Target, proteasome assembly chaperone 3 from Triparma: MLPPFSTSTLSISDAAYDAAIPISITVHLFPDRTLITISQLPAFGTILVSSITHSASSNKSTYNVTVLLGRRDDDILSVYCRQIIEKVSTFDDSVKSGKPIMFMIGLKEEGKRRGAFVEISNEVLRLYHGLKRD

Starting binder, a nanobody: QVQLQESGGGLVQPGGSLRLSCAASGSLSSGYTSGWYRQPPGKQREWVATIFSYGDTYYADSVKGRFAISRDNAKNTVYLQMNDLKPEDTAVYYCNADDEYKDSWGQGTQVTVSS

The site lay mainly on two helical stretches of the target, one carrying V79, R82, Q83 and K87, the other R114, V118, S121 and L125. The binder's CDR2 and nearby framework covered the region around V79 and R82, while CDR3 reached Q83, K87, R114 and L125. Numbering is sequential along each chain, rather than by an antibody scheme. All structures and binding effects here were computed, and none were measured.

The run began with E100->P in the binder's CDR3, where the glutamate had no steady contact with the target. What this did to predicted binding was weaken it severely. The variant had no reliable pose, leaving no contacts to interpret, though proline may have restricted the loop unfavorably.

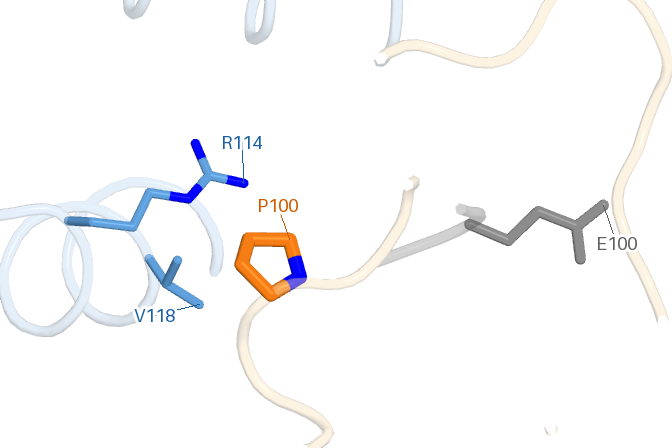
E100->P near target R114 and V118, laid onto the earlier pose, with the old side chain gray, the new one orange and target residues blue. In every panel, a dashed line is a polar contact in that particular model; only those that persist from model to model count as bonds in the text.

G31->N changed a CDR1 glycine that only grazed target E86. The variant's predicted affinity was essentially maintained. Asparagine grazed E86 too, suggesting that this position lay too far out for the added amide to matter. The starting design stayed in place.

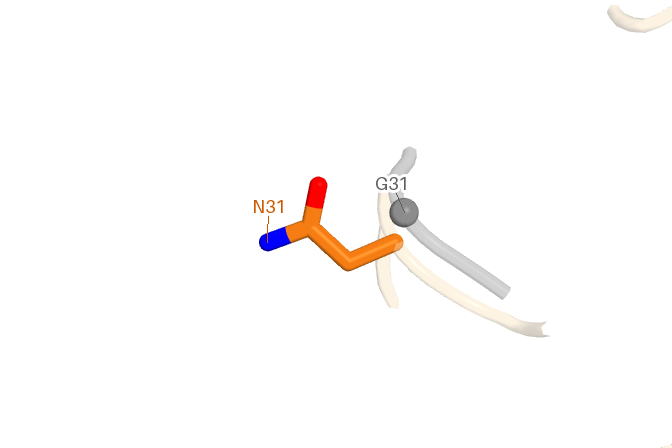
G31->N, with no target residue near enough to draw.

Y101->F removed the hydroxyl from a CDR3 ring that rested against target K87 and L125. The prediction was that this strengthened binding. Phenylalanine kept L125 and now lay against Q83 and S121, so the less polar ring probably settled more easily between the two helices. This became the best design so far.

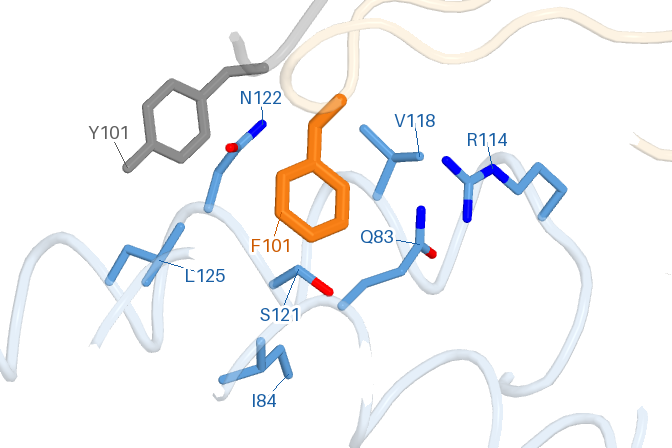
Y101->F among target Q83, I84, V118, S121 and L125.

G31->N, F52->W and E100->P were then combined. In the best design so far, G31 had no steady contact, F52 in CDR2 covered target V79, R82 and Q83, and E100 formed a salt bridge with target K87. Together they yielded a much looser predicted binder. No dependable pose emerged. Proline was a suspect given its earlier result, but the bulkier ring could also have contributed.

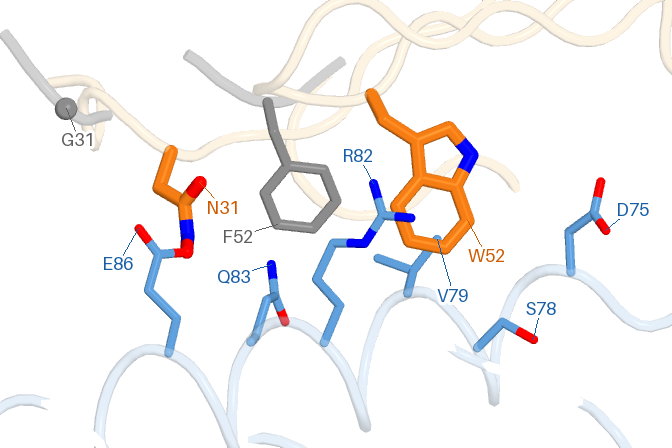
F52->W and G31->N, with target V79, R82, Q83 and E86.

Y59->V replaced a CDR2 tyrosine that just brushed target D75. What it did to modelled binding was leave it about as it was. Valine brushed D75 as well, and a hydrogen bond from binder Q44 to target R113 disappeared at no evident cost. The substitution was not kept.

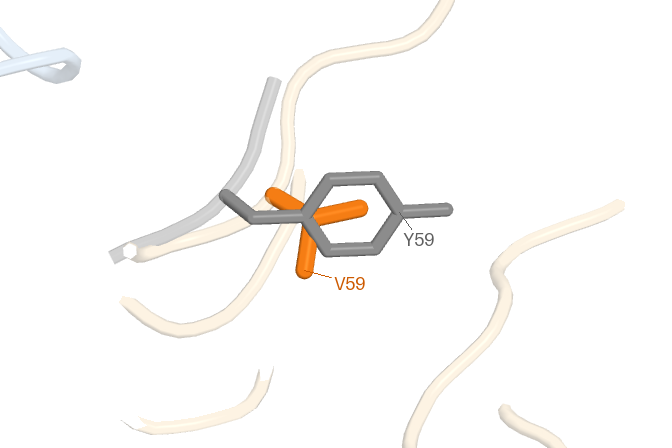
Y59->V, with no target residue close enough to show.

Y54->D put an acid in place of a CDR2 ring that leaned on target S61 and Y63. The variant's predicted affinity increased. Aspartate gave up that packing for a salt bridge with target R82, which already paired with binder D56. A second negative charge beside the arginine was apparently worth more than the ring. The Q44 hydrogen bond was again lost, but Y54->D was carried forward with Y101->F.

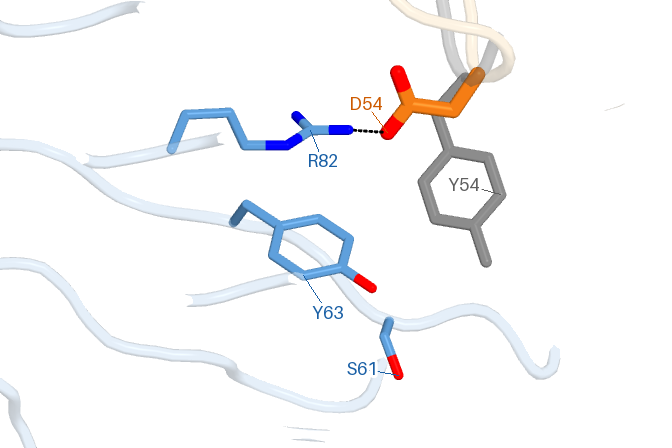
Y54->D beside target S61, Y63 and R82.

E100->P was tried alone on this new background, where the glutamate still paired with target K87. The calculation suggested that it greatly weakened binding. Proline made a backbone hydrogen bond to target R114, but the K87 salt bridge was gone, binder D98 lost its salt bridge and packing with R114, and binder D103 lost its packing there. The stiffer loop seemed to hold its acids less well against the target.

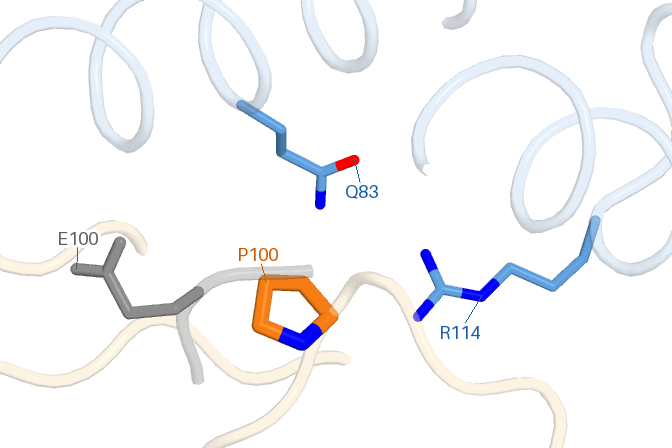
E100->P near target Q83 and R114, with the old binder laid onto the new pose.

Y59->V also returned, with the tyrosine still at the margin of target D75. Applied to this binder, it yielded a predicted equivalent of the best design so far. Valine made the same faint contact, as one would expect of a peripheral position, and was again left out.

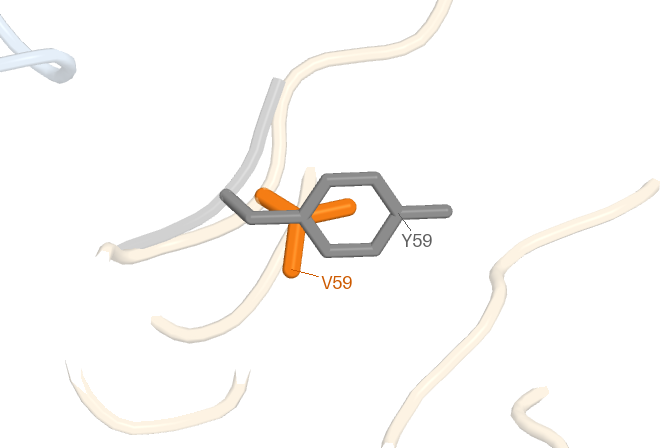
Y59->V, with no target residue within drawing range.

G31->N, F52->W and Y59->V came next as a set. G31 had no lasting contact, F52 lay over target V79, R82 and Q83, and Y59 skimmed D75. What the set did to predicted binding was weaken it. Tryptophan kept the packing and added a hydrogen bond to target E86, while binder E100 gained packing against K87, so the contacts did not explain the decline. The other two substitutions had each been neutral alone, which cast suspicion on tryptophan without isolating it.

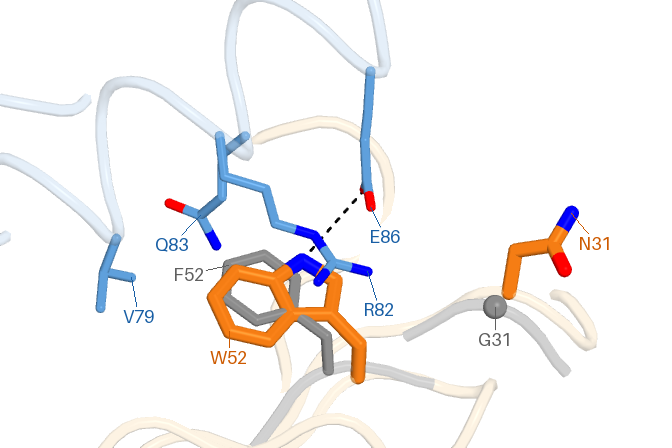
F52->W and G31->N, shown with target V79, R82, Q83 and E86.

T33->S, D98->E and E100->P changed CDR1 and CDR3 together. T33 had hardly reached target Q83, D98 hydrogen-bonded to Q83 and both packed and paired with R114, and E100 bridged to K87. The variant's computed affinity rose. S33 now hydrogen-bonded to Q83, E98 kept the aspartate's contacts, and P100 lay against Q83 and K87 with a backbone hydrogen bond to R114. Binder F101 traded K87 for V118, and binder Q44 packed against R113.

Perhaps the longer glutamate could reach R114 from a proline-stiffened loop where aspartate could not, though no single substitution could be credited. All three entered the best design so far.

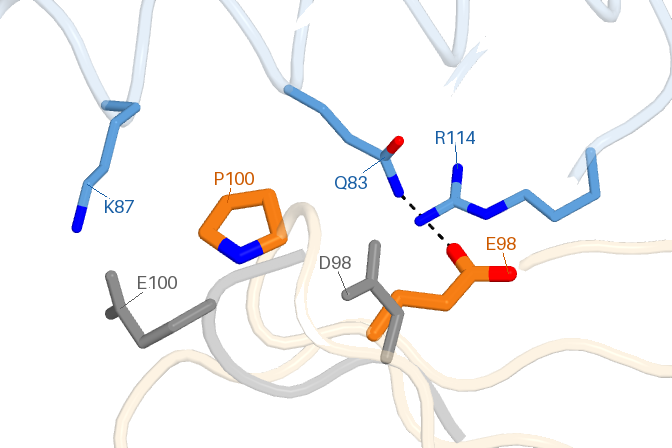
D98->E and E100->P against target Q83, K87 and R114.

G31->S, F52->Y and F101->Y each added a hydroxyl. G31 was at the fringe of target E86, F52 covered V79, R82 and Q83, and F101 nestled among Q83, I84, V118, S121 and L125. The expectation from the model was that they sharply weakened binding. The pose was too uncertain to read. Tyrosine had already fared less well than phenylalanine at 101, but the blame could not be apportioned here.

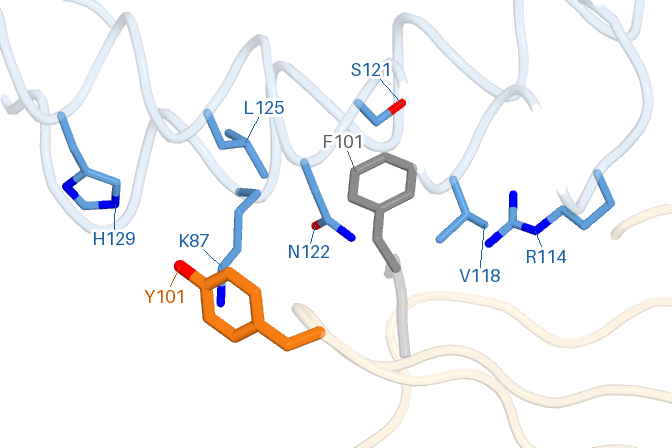
F101->Y near target V118, S121, N122 and L125, with the variant laid onto the earlier pose.

D54->M, D56->Q and E98->P removed three acids, the first two paired with target R82 and the third engaging Q83 and R114. Applied together, they yielded a far looser binder in the prediction. M54 found no steady partner, Q56 hydrogen-bonded to and packed against R82, and P98 only rested on Q83. Binder F101 exchanged Q83 and V118 for K87 and N122. Losing three salt bridges was the likeliest cause.

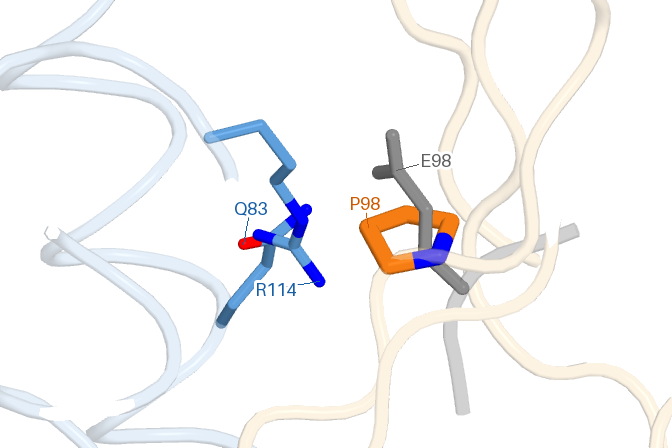
E98->P beside target Q83 and R114.

F52->Y was then tested by itself, on the ring that spanned target V79, R82 and Q83. What that one hydroxyl did to predicted binding was weaken it drastically. With no trustworthy pose, I could only infer that the spot was ill suited to a longer, more polar ring. This substitution might have been enough to account for the earlier triple-hydroxyl result.

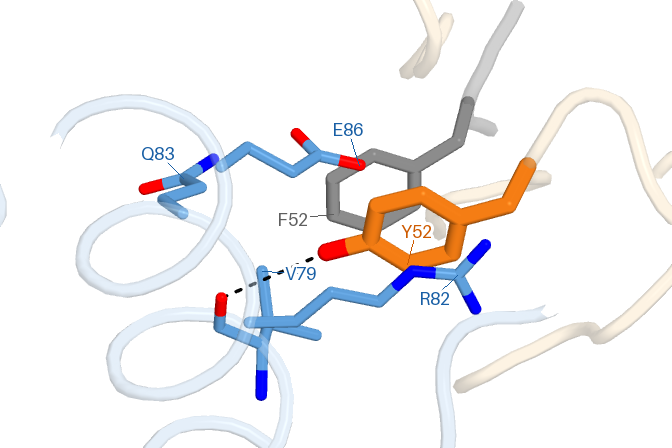
F52->Y near target V79, R82, Q83 and E86.

F52->Q, Y59->R and E98->T altered that same ring, the tyrosine at the edge of target D75, and the glutamate holding Q83 and R114. The variant's predicted affinity fell steeply. Q52 retained only R82, R59 scarcely met D75, and T98 offered R114 a hydrogen bond instead of a salt bridge. Binder S33 lost Q83 and F101 lost L125. A new hydrogen bond from binder S53 to target E86 apparently could not offset so much lost packing and charge pairing.

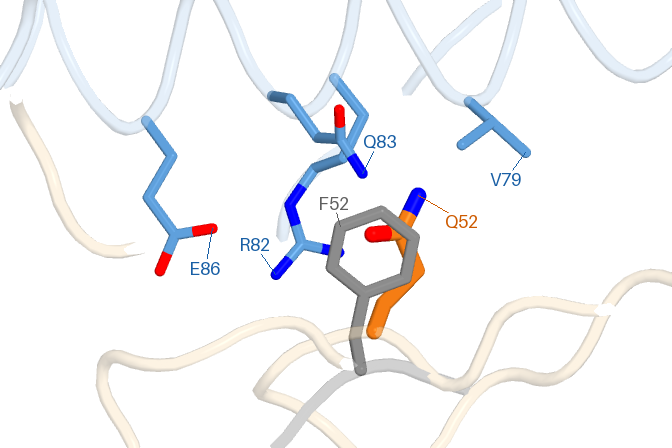
F52->Q with target V79, R82, Q83 and E86.

G31->F, S33->A and D54->N replaced the glycine near target E86, the serine bonded to Q83 and an aspartate paired with R82. The prediction was that they weakened binding considerably. F31 made no steady contact, A33 hardly reached Q83, and N54 held R82 by a hydrogen bond only. Binder Y32 and D99 picked up contacts, but F101 lost Q83, I84 and V118. Weaker polar anchoring and a less buried F101 could both have contributed.

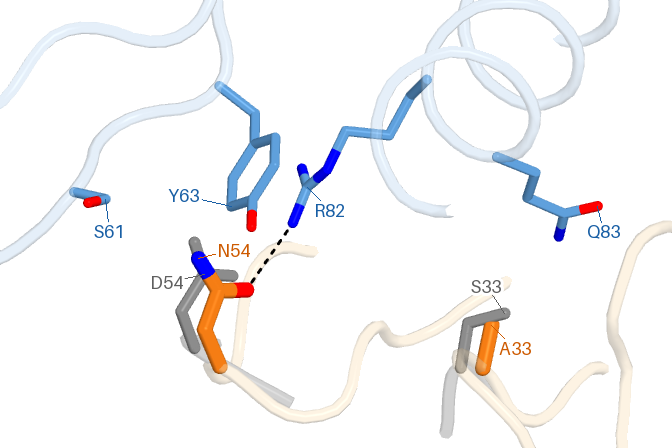
D54->N and S33->A near target S61, Y63, R82 and Q83.

S33->Q lengthened the side chain that hydrogen-bonded to target Q83. Applied alone, it yielded a much looser modelled binder. Glutamine only grazed Q83 and R114. Binder P100 and F101 both lost their packing on Q83, and E98 lost its packing on R114, although it gained a salt bridge with K87. The larger residue probably displaced CDR3 from a space that serine had fitted.

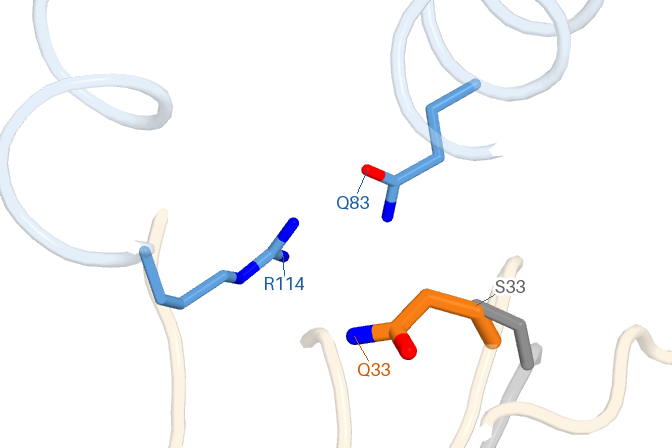
S33->Q near target Q83 and R114.

T50->H, D54->Q and E98->Y changed a CDR2 threonine resting on target V79 and the acids paired with R82 and R114. What they did to computed binding was weaken it. H50 stayed on V79, Q54 packed against Y63 and hydrogen-bonded to R82, and Y98 lay against Q83 and R114. Two salt bridges and the hydrogen bonds from binder positions 33 and 98 to Q83 were gone, and neutral contacts seemed an incomplete replacement.

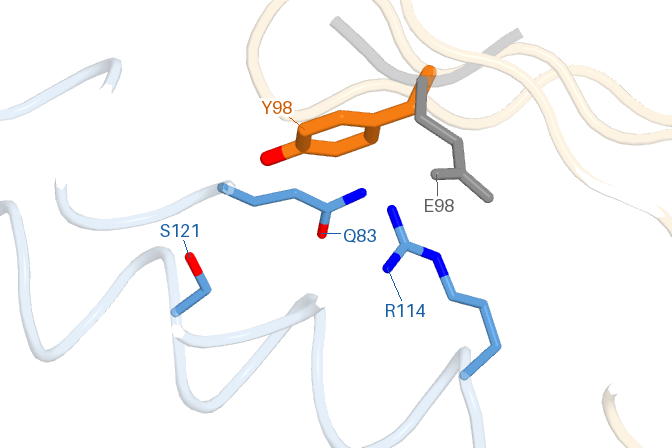
E98->Y among target Q83, R114 and S121.

E98->D shortened the acid that engaged target Q83 and R114 by one carbon. The variant's predicted affinity decreased. Aspartate made no steady contact, and binder F101 left V118 for K87 and N122. Aspartate had reached both partners before T33->S and E100->P were introduced, so the extra length probably mattered specifically in the remodelled loop.

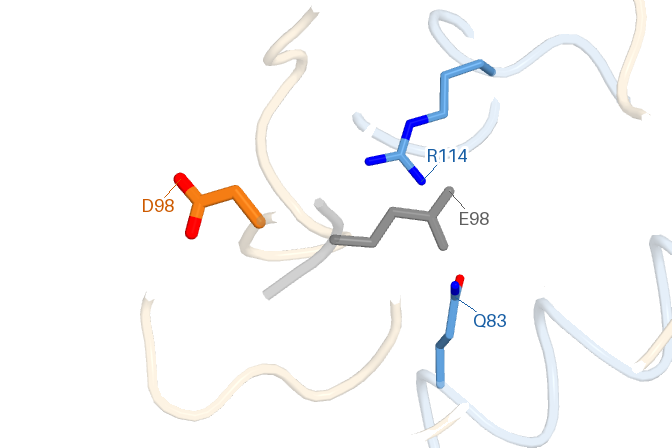
E98->D near target Q83 and R114.

The best design overall carried T33->S, Y54->D, D98->E, E100->P and Y101->F. It had a confidently modelled interface and was predicted to bind far better than the start.

Its sequence: QVQLQESGGGLVQPGGSLRLSCAASGSLSSGYSSGWYRQPPGKQREWVATIFSDGDTYYADSVKGRFAISRDNAKNTVYLQMNDLKPEDTAVYYCNAEDPFKDSWGQGTQVTVSS

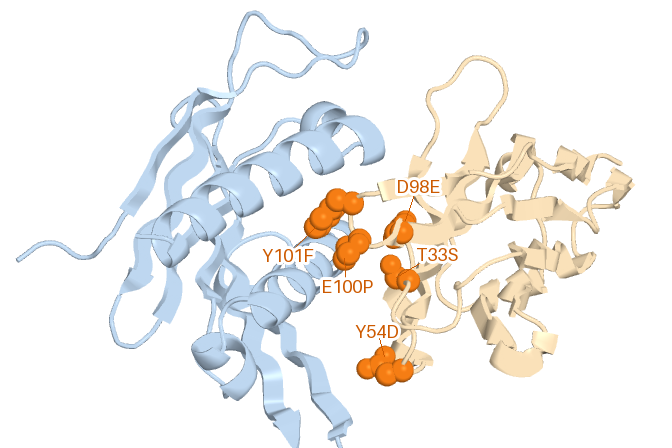
The whole final complex, with the target pale blue, the binder pale orange and the side chains that differ from the start as orange spheres.

For this target, the predictions favored acids facing its two central arginines: binder D54 and D56 at R82, and E98 and D103 at R114. They favored phenylalanine at binder position 52, over target V79, R82 and Q83, and at 101, against I84, V118, S121 and L125. Target Q83 was best served by a small hydrogen-bonding serine at 33 together with glutamate at 98. Proline at 100 was favored only in the company of those two residues.

Binder Y37, W47, Y58, K64 and W105 also contacted the target but were never varied, while positions 31 and 59 were peripheral and offered no gain. The predictions argued against adding a hydroxyl to either phenylalanine, putting a long side chain at 33, shortening E98 beside P100, or trading the salt bridges to the arginines for neutral contacts.